# Nanobody design against ArdA

The target is the antirestriction protein ArdA from Listeria grayi.

Target sequence: MVEIKIFVTNLVKHANGIKQGKWFTLPTSYEEIAEEMDLEEQDEYLIQDYEAPFTINEQDSIDHLNYLAELFDEHASSPVIDYIGELVSDGYFGSVEEALESIDDIVIYEGCSNMTDVAYDIVKAGGFFANASELLQRYFNYQSFARDLEIEGNYYVANGMVFDLGI

Starting nanobody, numbered sequentially along its chain: QVQLVESGGGLVQAGGSLRLSCGASGTTRLPILWGWYRQASGKQRELVASINIIGIIEYADSVKGRFTISRDNAKNTVYLQMNSLKPEDTAVYYCKASFYYSGTVKDYWGQGTQVTVSS

Structure prediction before any mutation:
């Protein structure tokens, strides 16, 4: 289970050198956080630390972070969930939200450690050699096909699996 | 959603040529199989040509030597070049794309484009 935690401070107290702040596990309503931190309307806090699989900025919306936390919970059983931060930081998606909203469209090749494994899996699943000569099957260059897939598609090699991102 | 759109059909005299195109939109994922099918009035839909992701091509006997299937992966598009057309080639031509998803193959079909070959 991915847990998203933020360390919230009251901006006025922080600016005055008052050491205060509390950890919250998301999702936690803004209203509850504001009451706990003695905040007036939503413009008075900073996020000064966090535990999350992605970067959180000081001024990020708590309501938006709660939405992301709900998406993480919704997809908790997907192997992709453990790679969301890397997929965004490596530029495969423009945001954590985009990545999370795309999870159901990502194809997972479990048991594939590289693109050659994926190439073999695709050829096997498609039955492409059913009408081909034994010679074609024996001499087919899976490594060259894997290179073509990698160039023409959008794949991410994870630990013990490969994701076809479909973007 | 994945959508396939055919174009390039029309009316042509026997002996003429047409080039059909079919593009996949709503995805950048490449199909593992493209196919062209046709259905003449009152007949069953039949395979005309197919090309798979590893480049193996199949043609119906009735079109061998006259039709050429090709693909452009950068445009996610398949083509059917139809030469030496005969009145018997008159039909609605459909493209089909098969995608590999989560261990299964899913097929999508275009809406069809009419090809009419007059004598």
């Amino acid at each position: 289970m991915v847990e998203i935690k933020i360390f919230v401070t009251n901006l006025v107290k922080h600016a005055n050198g008052i050491k205060q702040g509390k950890w919250f596990t998301l999702p936690t309503s803004y209203e509850e956080i504001a009451e706990e931190m003695d905040l007036e309307e939503q413009d008075e806090y900073l996020i000064q630390d966090y535990e999350a699989p992605f970067t959180i900025n000081e001024q990020d919306s708590i309501d938006h972070l709660n939405y992301l936390a709900e998406l993480f919970d919704e997809h908790a059983s997907s192997p992709v969930i453990d790679y969301i931060g890397e997929l965004v930081s490596d530029g495969y998606f423009g945001s954590v939200e985009e990545a999370l909203e795309s999870i159901d469209d990502i194809v997972i090749y479990e048991g594939c450690s590289n693109m050659t494994d994926v190439a073999y899996d695709i050829v096997k699943a498609g039955g492409f050699f059913a009408n081909a000569s034994e010679l074609l099957q024996r001499y087919f260059n899976y490594q060259s096909f894997a290179r073509d897939l990698e160039i023409e598609g959008n794949y991410y090699v994870a630990n013990g699996m490969v994701f076809d991102l479909g973007i | 959603q994945v959508q396939l759109v055919e174009s390039g059909g029309g009316l042509v005299q026997a002996g003429g040529s047409l080039r059909l195109s079919c593009g996949a939109s709503g995805t950048t994922r490449l199909p593992i199989l493209w196919g062209w099918y046709r259905q003449a009035s009152g007949k069953q839909r039949e395979l005309v040509a197919s090309i798979n992701i590893i480049g193996i091509i199949e043609y119906a006997d009735s079109v061998k030597g006259r039709f050429t299937i090709s693909r452009d992966n950068a445009k996610n598009t398949v083509y059917l070049q139809m030469n030496s057309l005969k009145p018997e080639d008159t039909a609605v031509y459909y493209c089909k794309a098969s995608f590999y998803y989560s261990g299964t193959v899913k097929d999508y079909w275009g809406q069809g484009t009419q090809v009419t070959v007059s004598s």

Every structure and binding outcome here comes from computation, and nothing has been measured.

## The CDR1 and CDR2 loops

How does the nanobody respond to L30K+N52R? Predicted affinity decreases. Originally, Leu30 in CDR1 rests against target Glu152, and Asn52 in CDR2 against target Phe128. With long, positive side chains at both sites, the candidate has no reliable pose, and neither mutation can be singled out.

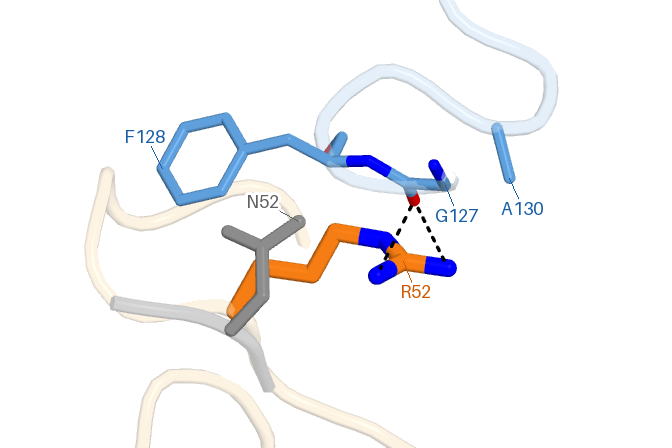
N52R near target Gly127, Phe128 and Ala130, with the old side chain gray, the new one orange and target residues blue. These views use one predicted model apiece and draw its polar contacts as dashes; the text counts only contacts that most of the models share.

What does T28I+L30M+I53R do? It underperforms the starting design in silico, with an uncertain binding position. Binder Thr28 loses the hydroxyl available to bond with the backbone of target Gly166 and Ile167. Arg53 also brings charge where isoleucine met target Phe128 and Phe145, plausibly a poor match for those rings.

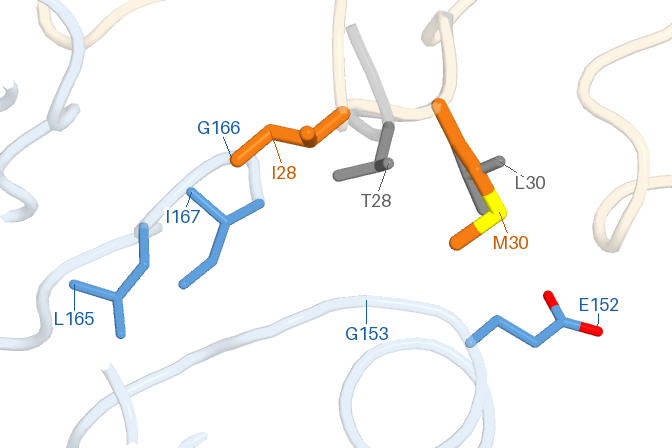
T28I and L30M laid onto the earlier pose, near target Glu152, Gly166 and Ile167.

What happens with I54P in CDR2? It is predicted to be neutral, so the start remains the incumbent. Proline keeps contact with target Phe128, Phe140 and Phe145 but leaves Phe129. The pose shifts, trading some contacts for others, including a new hydrogen bond from binder Asn52 to the target's Phe128 backbone. These exchanges may cancel out.

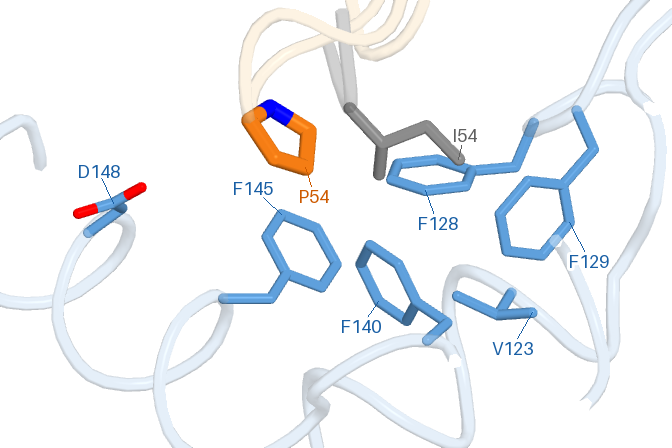
I54P among target Phe128, Phe129, Phe140 and Phe145.

## CDR3 and the neighboring loops

How does L33E+E58N+Y100S compare? Predicted affinity increases greatly, making this the incumbent. Binder positions 33 and 58 make little or no contact before or after. In CDR3, Tyr100 lay against target Tyr109 and Ala125 and hydrogen-bonded to Asp121, whereas serine only grazes them.

Meanwhile, binder Ser102 reaches target Tyr109, binder Ile32 meets target Ile122, and binder Thr28 forms a backbone hydrogen bond with target Gly166. A smaller residue may let the loops settle closer, although the three mutations share the credit.

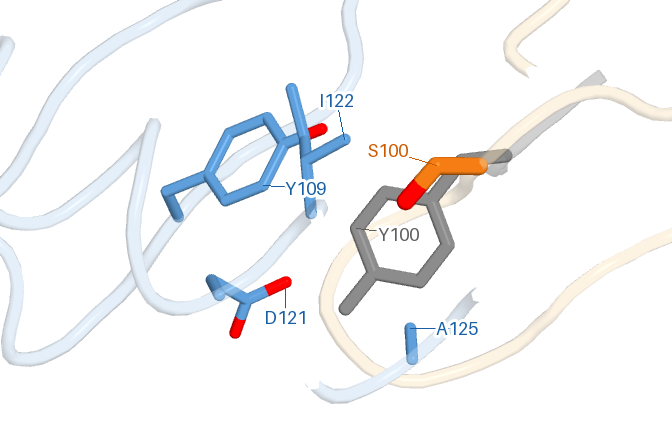
Y100S beside target Tyr109, Asp121, Ile122 and Ala125.

What is the effect of N52A on this incumbent? It is predicted to be strongly deleterious. Asparagine touched target Phe128, and with alanine the complex cannot be placed with confidence. The amide may support CDR2 in this particular sequence, but the contacts do not establish that.

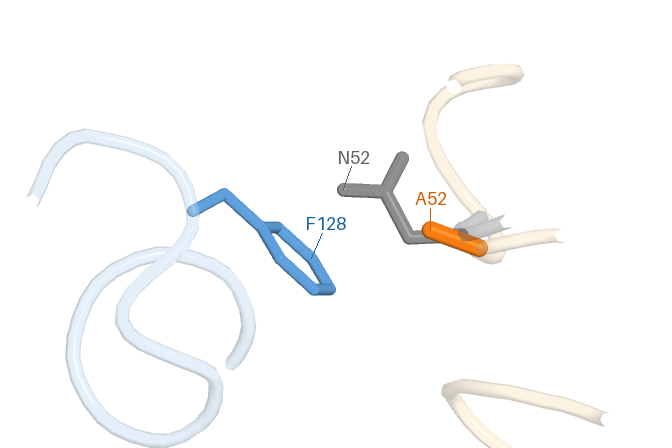
N52A next to target Phe128.

Where does G103S+K106E lead? The candidate underperforms in silico. Binder Gly103 made a backbone hydrogen bond to target Asp121, which Ser103 lacks, while position 106 has no lasting contact either way. Glycine may permit a CDR3 bend that serine resists, though the charge reversal could also matter.

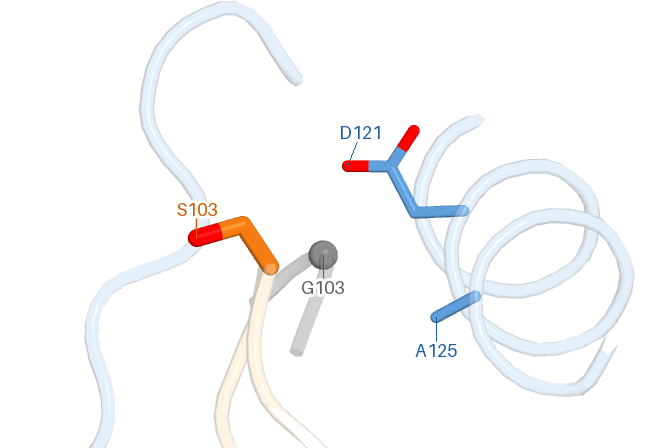
G103S near target Asp121 and Ala125.

What about I32V+S102T? Predicted affinity decreases sharply, and no dependable pose emerges. Binder Ile32 spanned target Ile122 and Phe128, while Ser102 hydrogen-bonded to the target's Ile108 backbone and touched Tyr109. Valine may fall short, or threonine's extra methyl may crowd its site.

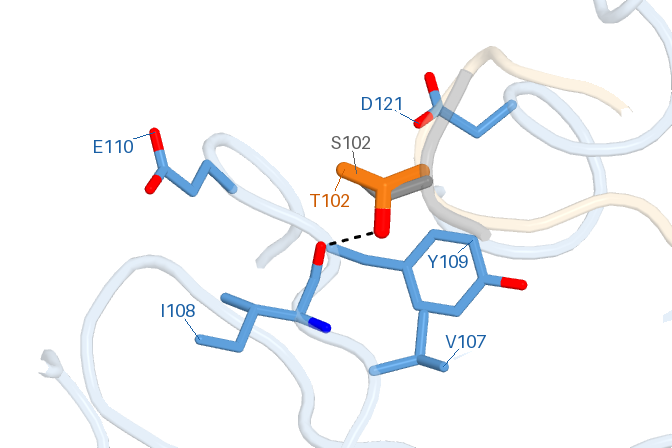
S102T near target Val107, Ile108 and Tyr109.

How does S100F fare? It is predicted to be deleterious. The ring makes fuller contact than serine with target Tyr109, Ile122 and Ala125. However, binder Ser102 leaves target Tyr109, and the backbone hydrogen bonds from binder Thr28 to target Gly166 and binder Gly103 to target Asp121 disappear. This lone mutation suggests that bulk here displaces more useful contacts.

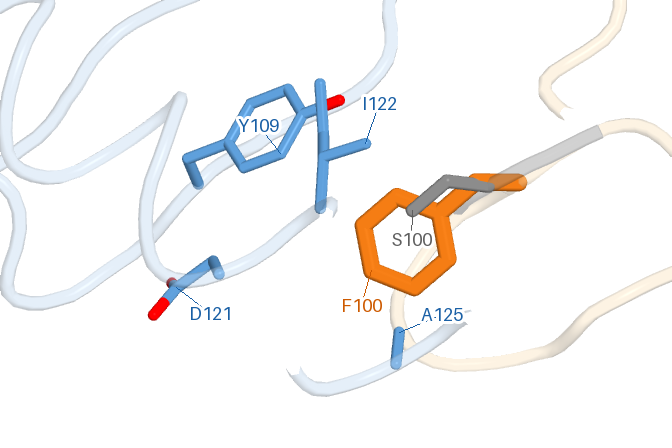
S100F facing target Tyr109, Asp121, Ile122 and Ala125.

## The target's C-terminus and aromatic patch

What follows from T28R in CDR1? It outperforms the incumbent in silico and replaces it. Arginine keeps the backbone pairing with target Gly166 and the contact with Ile167, but gives up threonine's other hydrogen bonds. Binder Ile56 also leaves target Phe128. The contacts do not explain the gain, though positive charge may suit this acidic target.

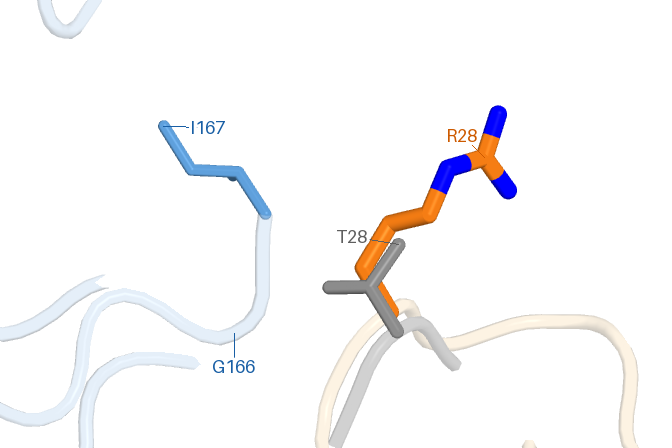
T28R beside target Gly166 and Ile167.

How does L30I+N52A perform? Predicted affinity decreases steeply. Binder Ala52 still touches target Phe128, but residue 30 moves from target Glu152 to Ile167. Next door, binder Arg29 loses its hydrogen bonds to the backbone of target Asp105 and Asp164. Isoleucine's branching near the backbone may disturb CDR1, although N52A could contribute.

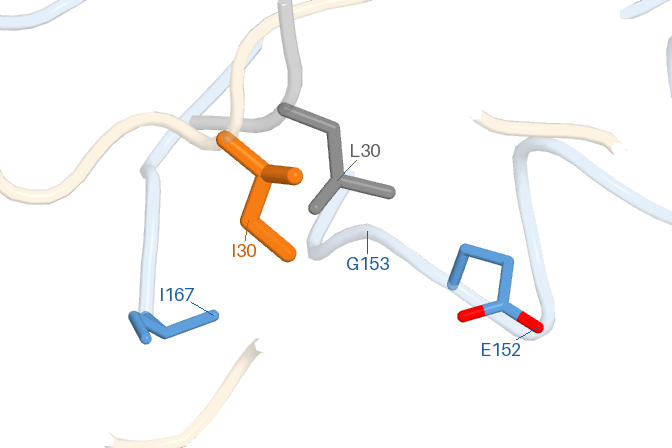
L30I near target Glu152, Gly153 and Ile167.

What does R28I+I53L+S102L bring? The trio is predicted to be highly deleterious. Binder Leu53 retains contact with target Phe128 and Phe145, but Ile28 loses the backbone pairing with target Gly166. Leu102 gives up serine's hydrogen bond to target Ile108 and its contact with Tyr109, and binder Gly103 no longer bonds to target Asp121. The lost hydrogen bonds are a plausible cause.

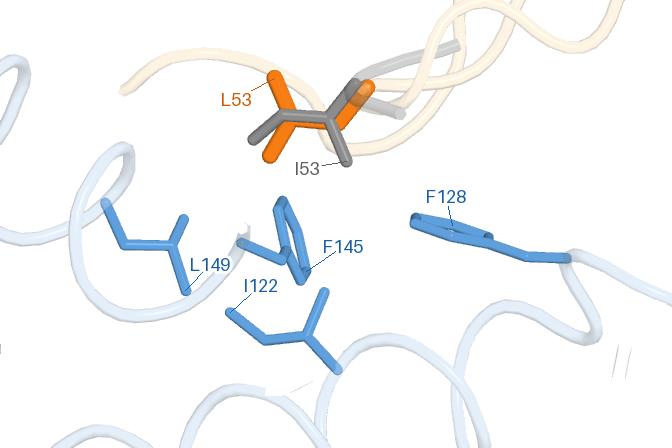
I53L among target Ile122, Phe128, Phe145 and Leu149.

What comes of P31V+N52A? Predicted affinity increases, and both mutations are carried forward. Binder position 31 has no stable target contact as either residue, and Ala52 still meets target Phe128. Binder Arg29, Leu30 and Glu33 gain contacts with target Val107, Gly153 and Phe128, respectively.

Removing proline may let CDR1 relax against the surface. Since N52A alone fared badly in an earlier incumbent, its effect may depend on the surrounding sequence.

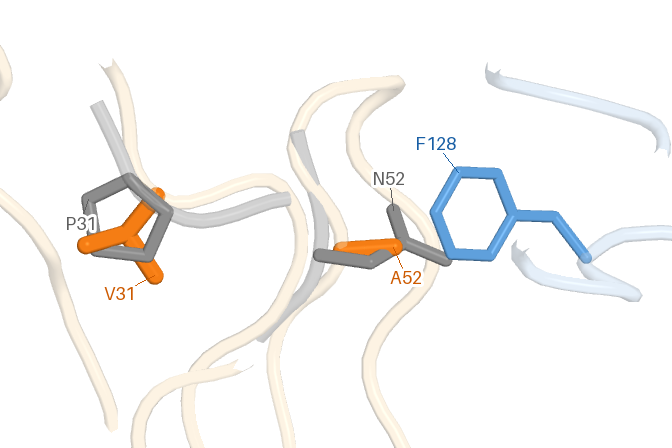
N52A and P31V, shown with target Phe128.

How does I32F+Y101G+T104D compare? It underperforms by a wide margin in silico. Binder Phe32 adds target Phe145 to its contacts, but Gly101 only brushes target Val107, where tyrosine had rested. Position 104 remains peripheral. Binder Arg29 and Ser100 lose hydrogen bonds to target Asp164 and Tyr109, respectively, suggesting that both loops are disturbed.

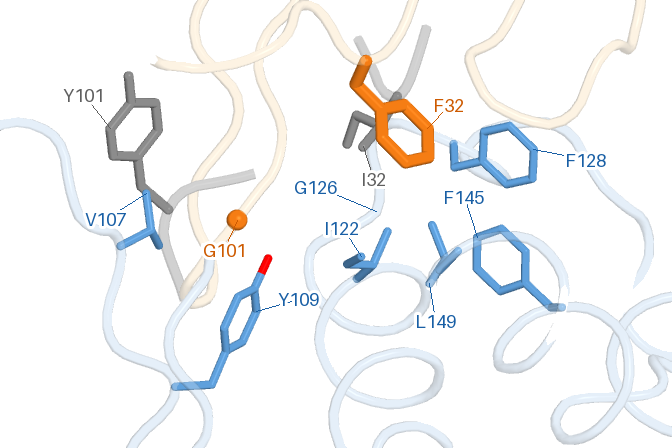
I32F and Y101G near target Val107, Tyr109, Ile122, Phe128 and Phe145.

What happens with R28Q+R29E+L30R? Predicted affinity decreases greatly, and the binding position becomes unclear. Binder Arg28 lay along the target's C-terminus, Arg29 formed a salt bridge with target Asp164, and Leu30 touched target Glu152 and Gly153. Glutamate at 29 would probably repel Asp164, though all three mutations may count.

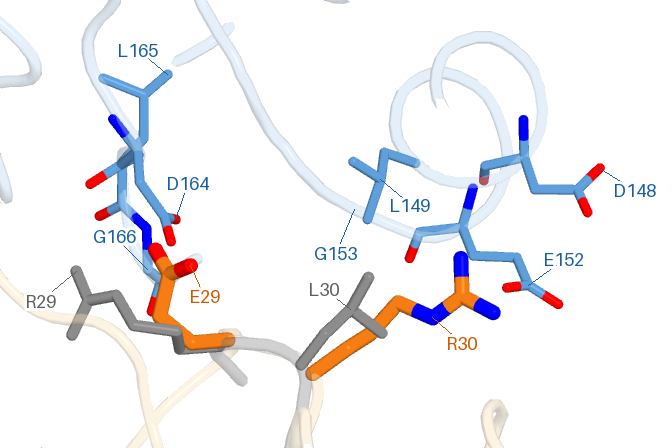
R29E and L30R laid onto the earlier pose, near target Glu152, Gly153 and Asp164.

## Nonpolar contacts across the loops

What is the result of V31P+N58E+S100F? It is predicted to be deleterious. Binder positions 31 and 58 remain without steady contacts, while Phe100 trades serine's hydrogen bond to target Tyr109 for broader packing. As with S100F alone, binder Gly103 loses its bond to target Asp121. The recent contacts of binder Leu30 and Glu33 also vanish, perhaps because proline returns.

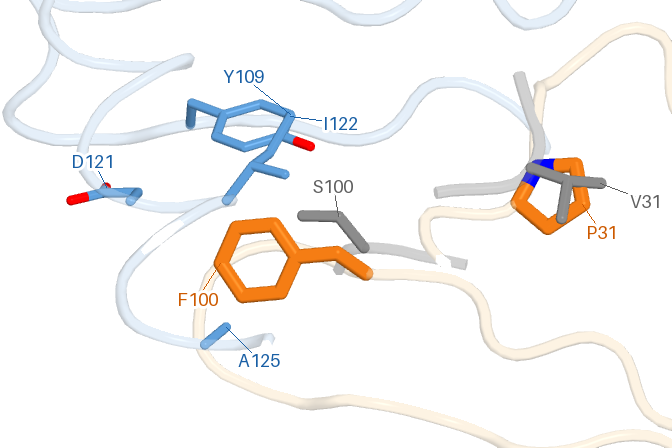
S100F and V31P, shown with target Tyr109, Asp121, Ile122 and Ala125.

How does the interface take L30N+I54L? The candidate underperforms badly in silico and yields no trustworthy pose. Asparagine replaces binder leucine's nonpolar contact with target Glu152 and Gly153, while Leu54 reshapes the side chain nestled among the target's phenylalanines. Proline was tolerated at 54, so that site is not strictly limited to isoleucine, and either mutation could be responsible.

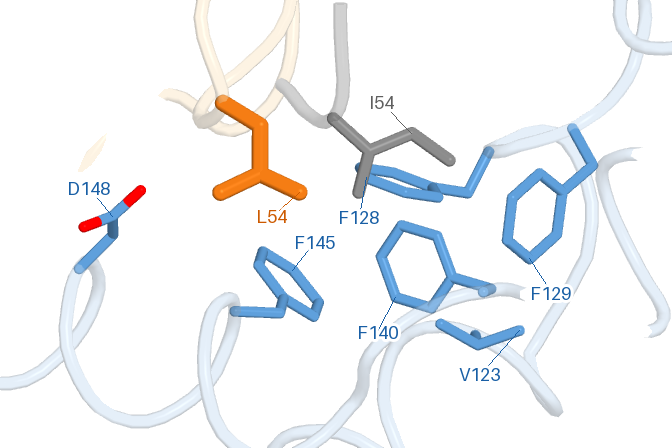
I54L among target Phe128, Phe129, Phe140 and Phe145.

What does I32L do in CDR1? Predicted affinity decreases. Leucine touches target Ile122 and Phe128 just as isoleucine did. Binder Leu30 gains target Leu149, while framework Asn73 loses its packing against target Glu152. These small changes leave the result largely unexplained, though isoleucine's shape may fit better.

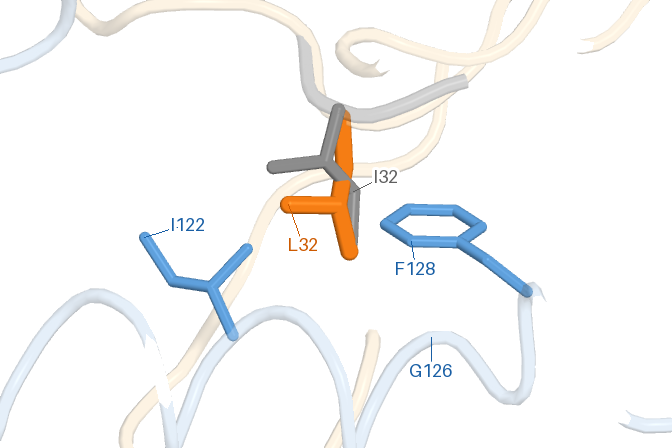
I32L beside target Ile122, Gly126 and Phe128.

And V105D in CDR3? It is predicted to be strongly deleterious, with no well-defined pose. Binder Val105 sat against target Ala125. Aspartate would put a charge against that methyl group, which is probably costly because it must shed water without gaining a partner.

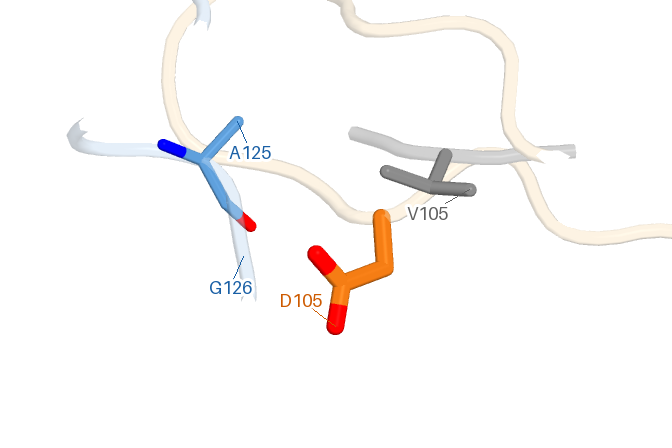
V105D near target Ala125 and Gly126.

## What ArdA wants from a binder

The best design carries T28R+P31V+L33E+N52A+E58N+Y100S. It far outperforms the start in silico, and its interface is predicted with confidence.

Its sequence is: QVQLVESGGGLVQAGGSLRLSCGASGTRRLVIEWGWYRQASGKQRELVASIAIIGIINYADSVKGRFTISRDNAKNTVYLQMNSLKPEDTAVYYCKASFSYSGTVKDYWGQGTQVTVSS

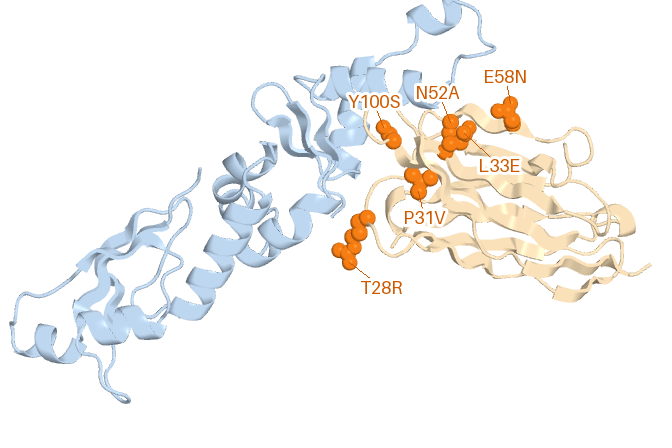
The final complex, with the target pale blue, the binder pale orange and side chains that differ from the start as orange spheres.

The predictions favor nonpolar side chains around target Phe128 and its aromatic neighbors, supplied by binder Ile32, Ile53, Ile54 and Ile56. Shape appears to matter, since even leucine at 32 lowers predicted affinity. Ala52 is favored only in the combination that includes Val31.

Near the target's C-terminus, the models favor binder Arg28 along Gly166 and Ile167, and Arg29 paired with Asp164. Binder Leu30 and Asn73 hold target Glu152. Every candidate replacing Leu30 fared worse, although each carried other mutations too.

In CDR3, the predictions favor small residues: Ser100 and Ser102 beside target Tyr109, and Gly103 bonding to target Asp121. Alongside them, binder Tyr101 covers target Val107, and binder Val105 covers target Ala125.

The predictions argue most directly against phenylalanine at binder position 100 and aspartate at 105. Less directly, they discourage charge at 53, an acid at 29 and larger residues at 102 or 103. Extra packing appears to be a poor trade when it costs the loops their backbone hydrogen bonds.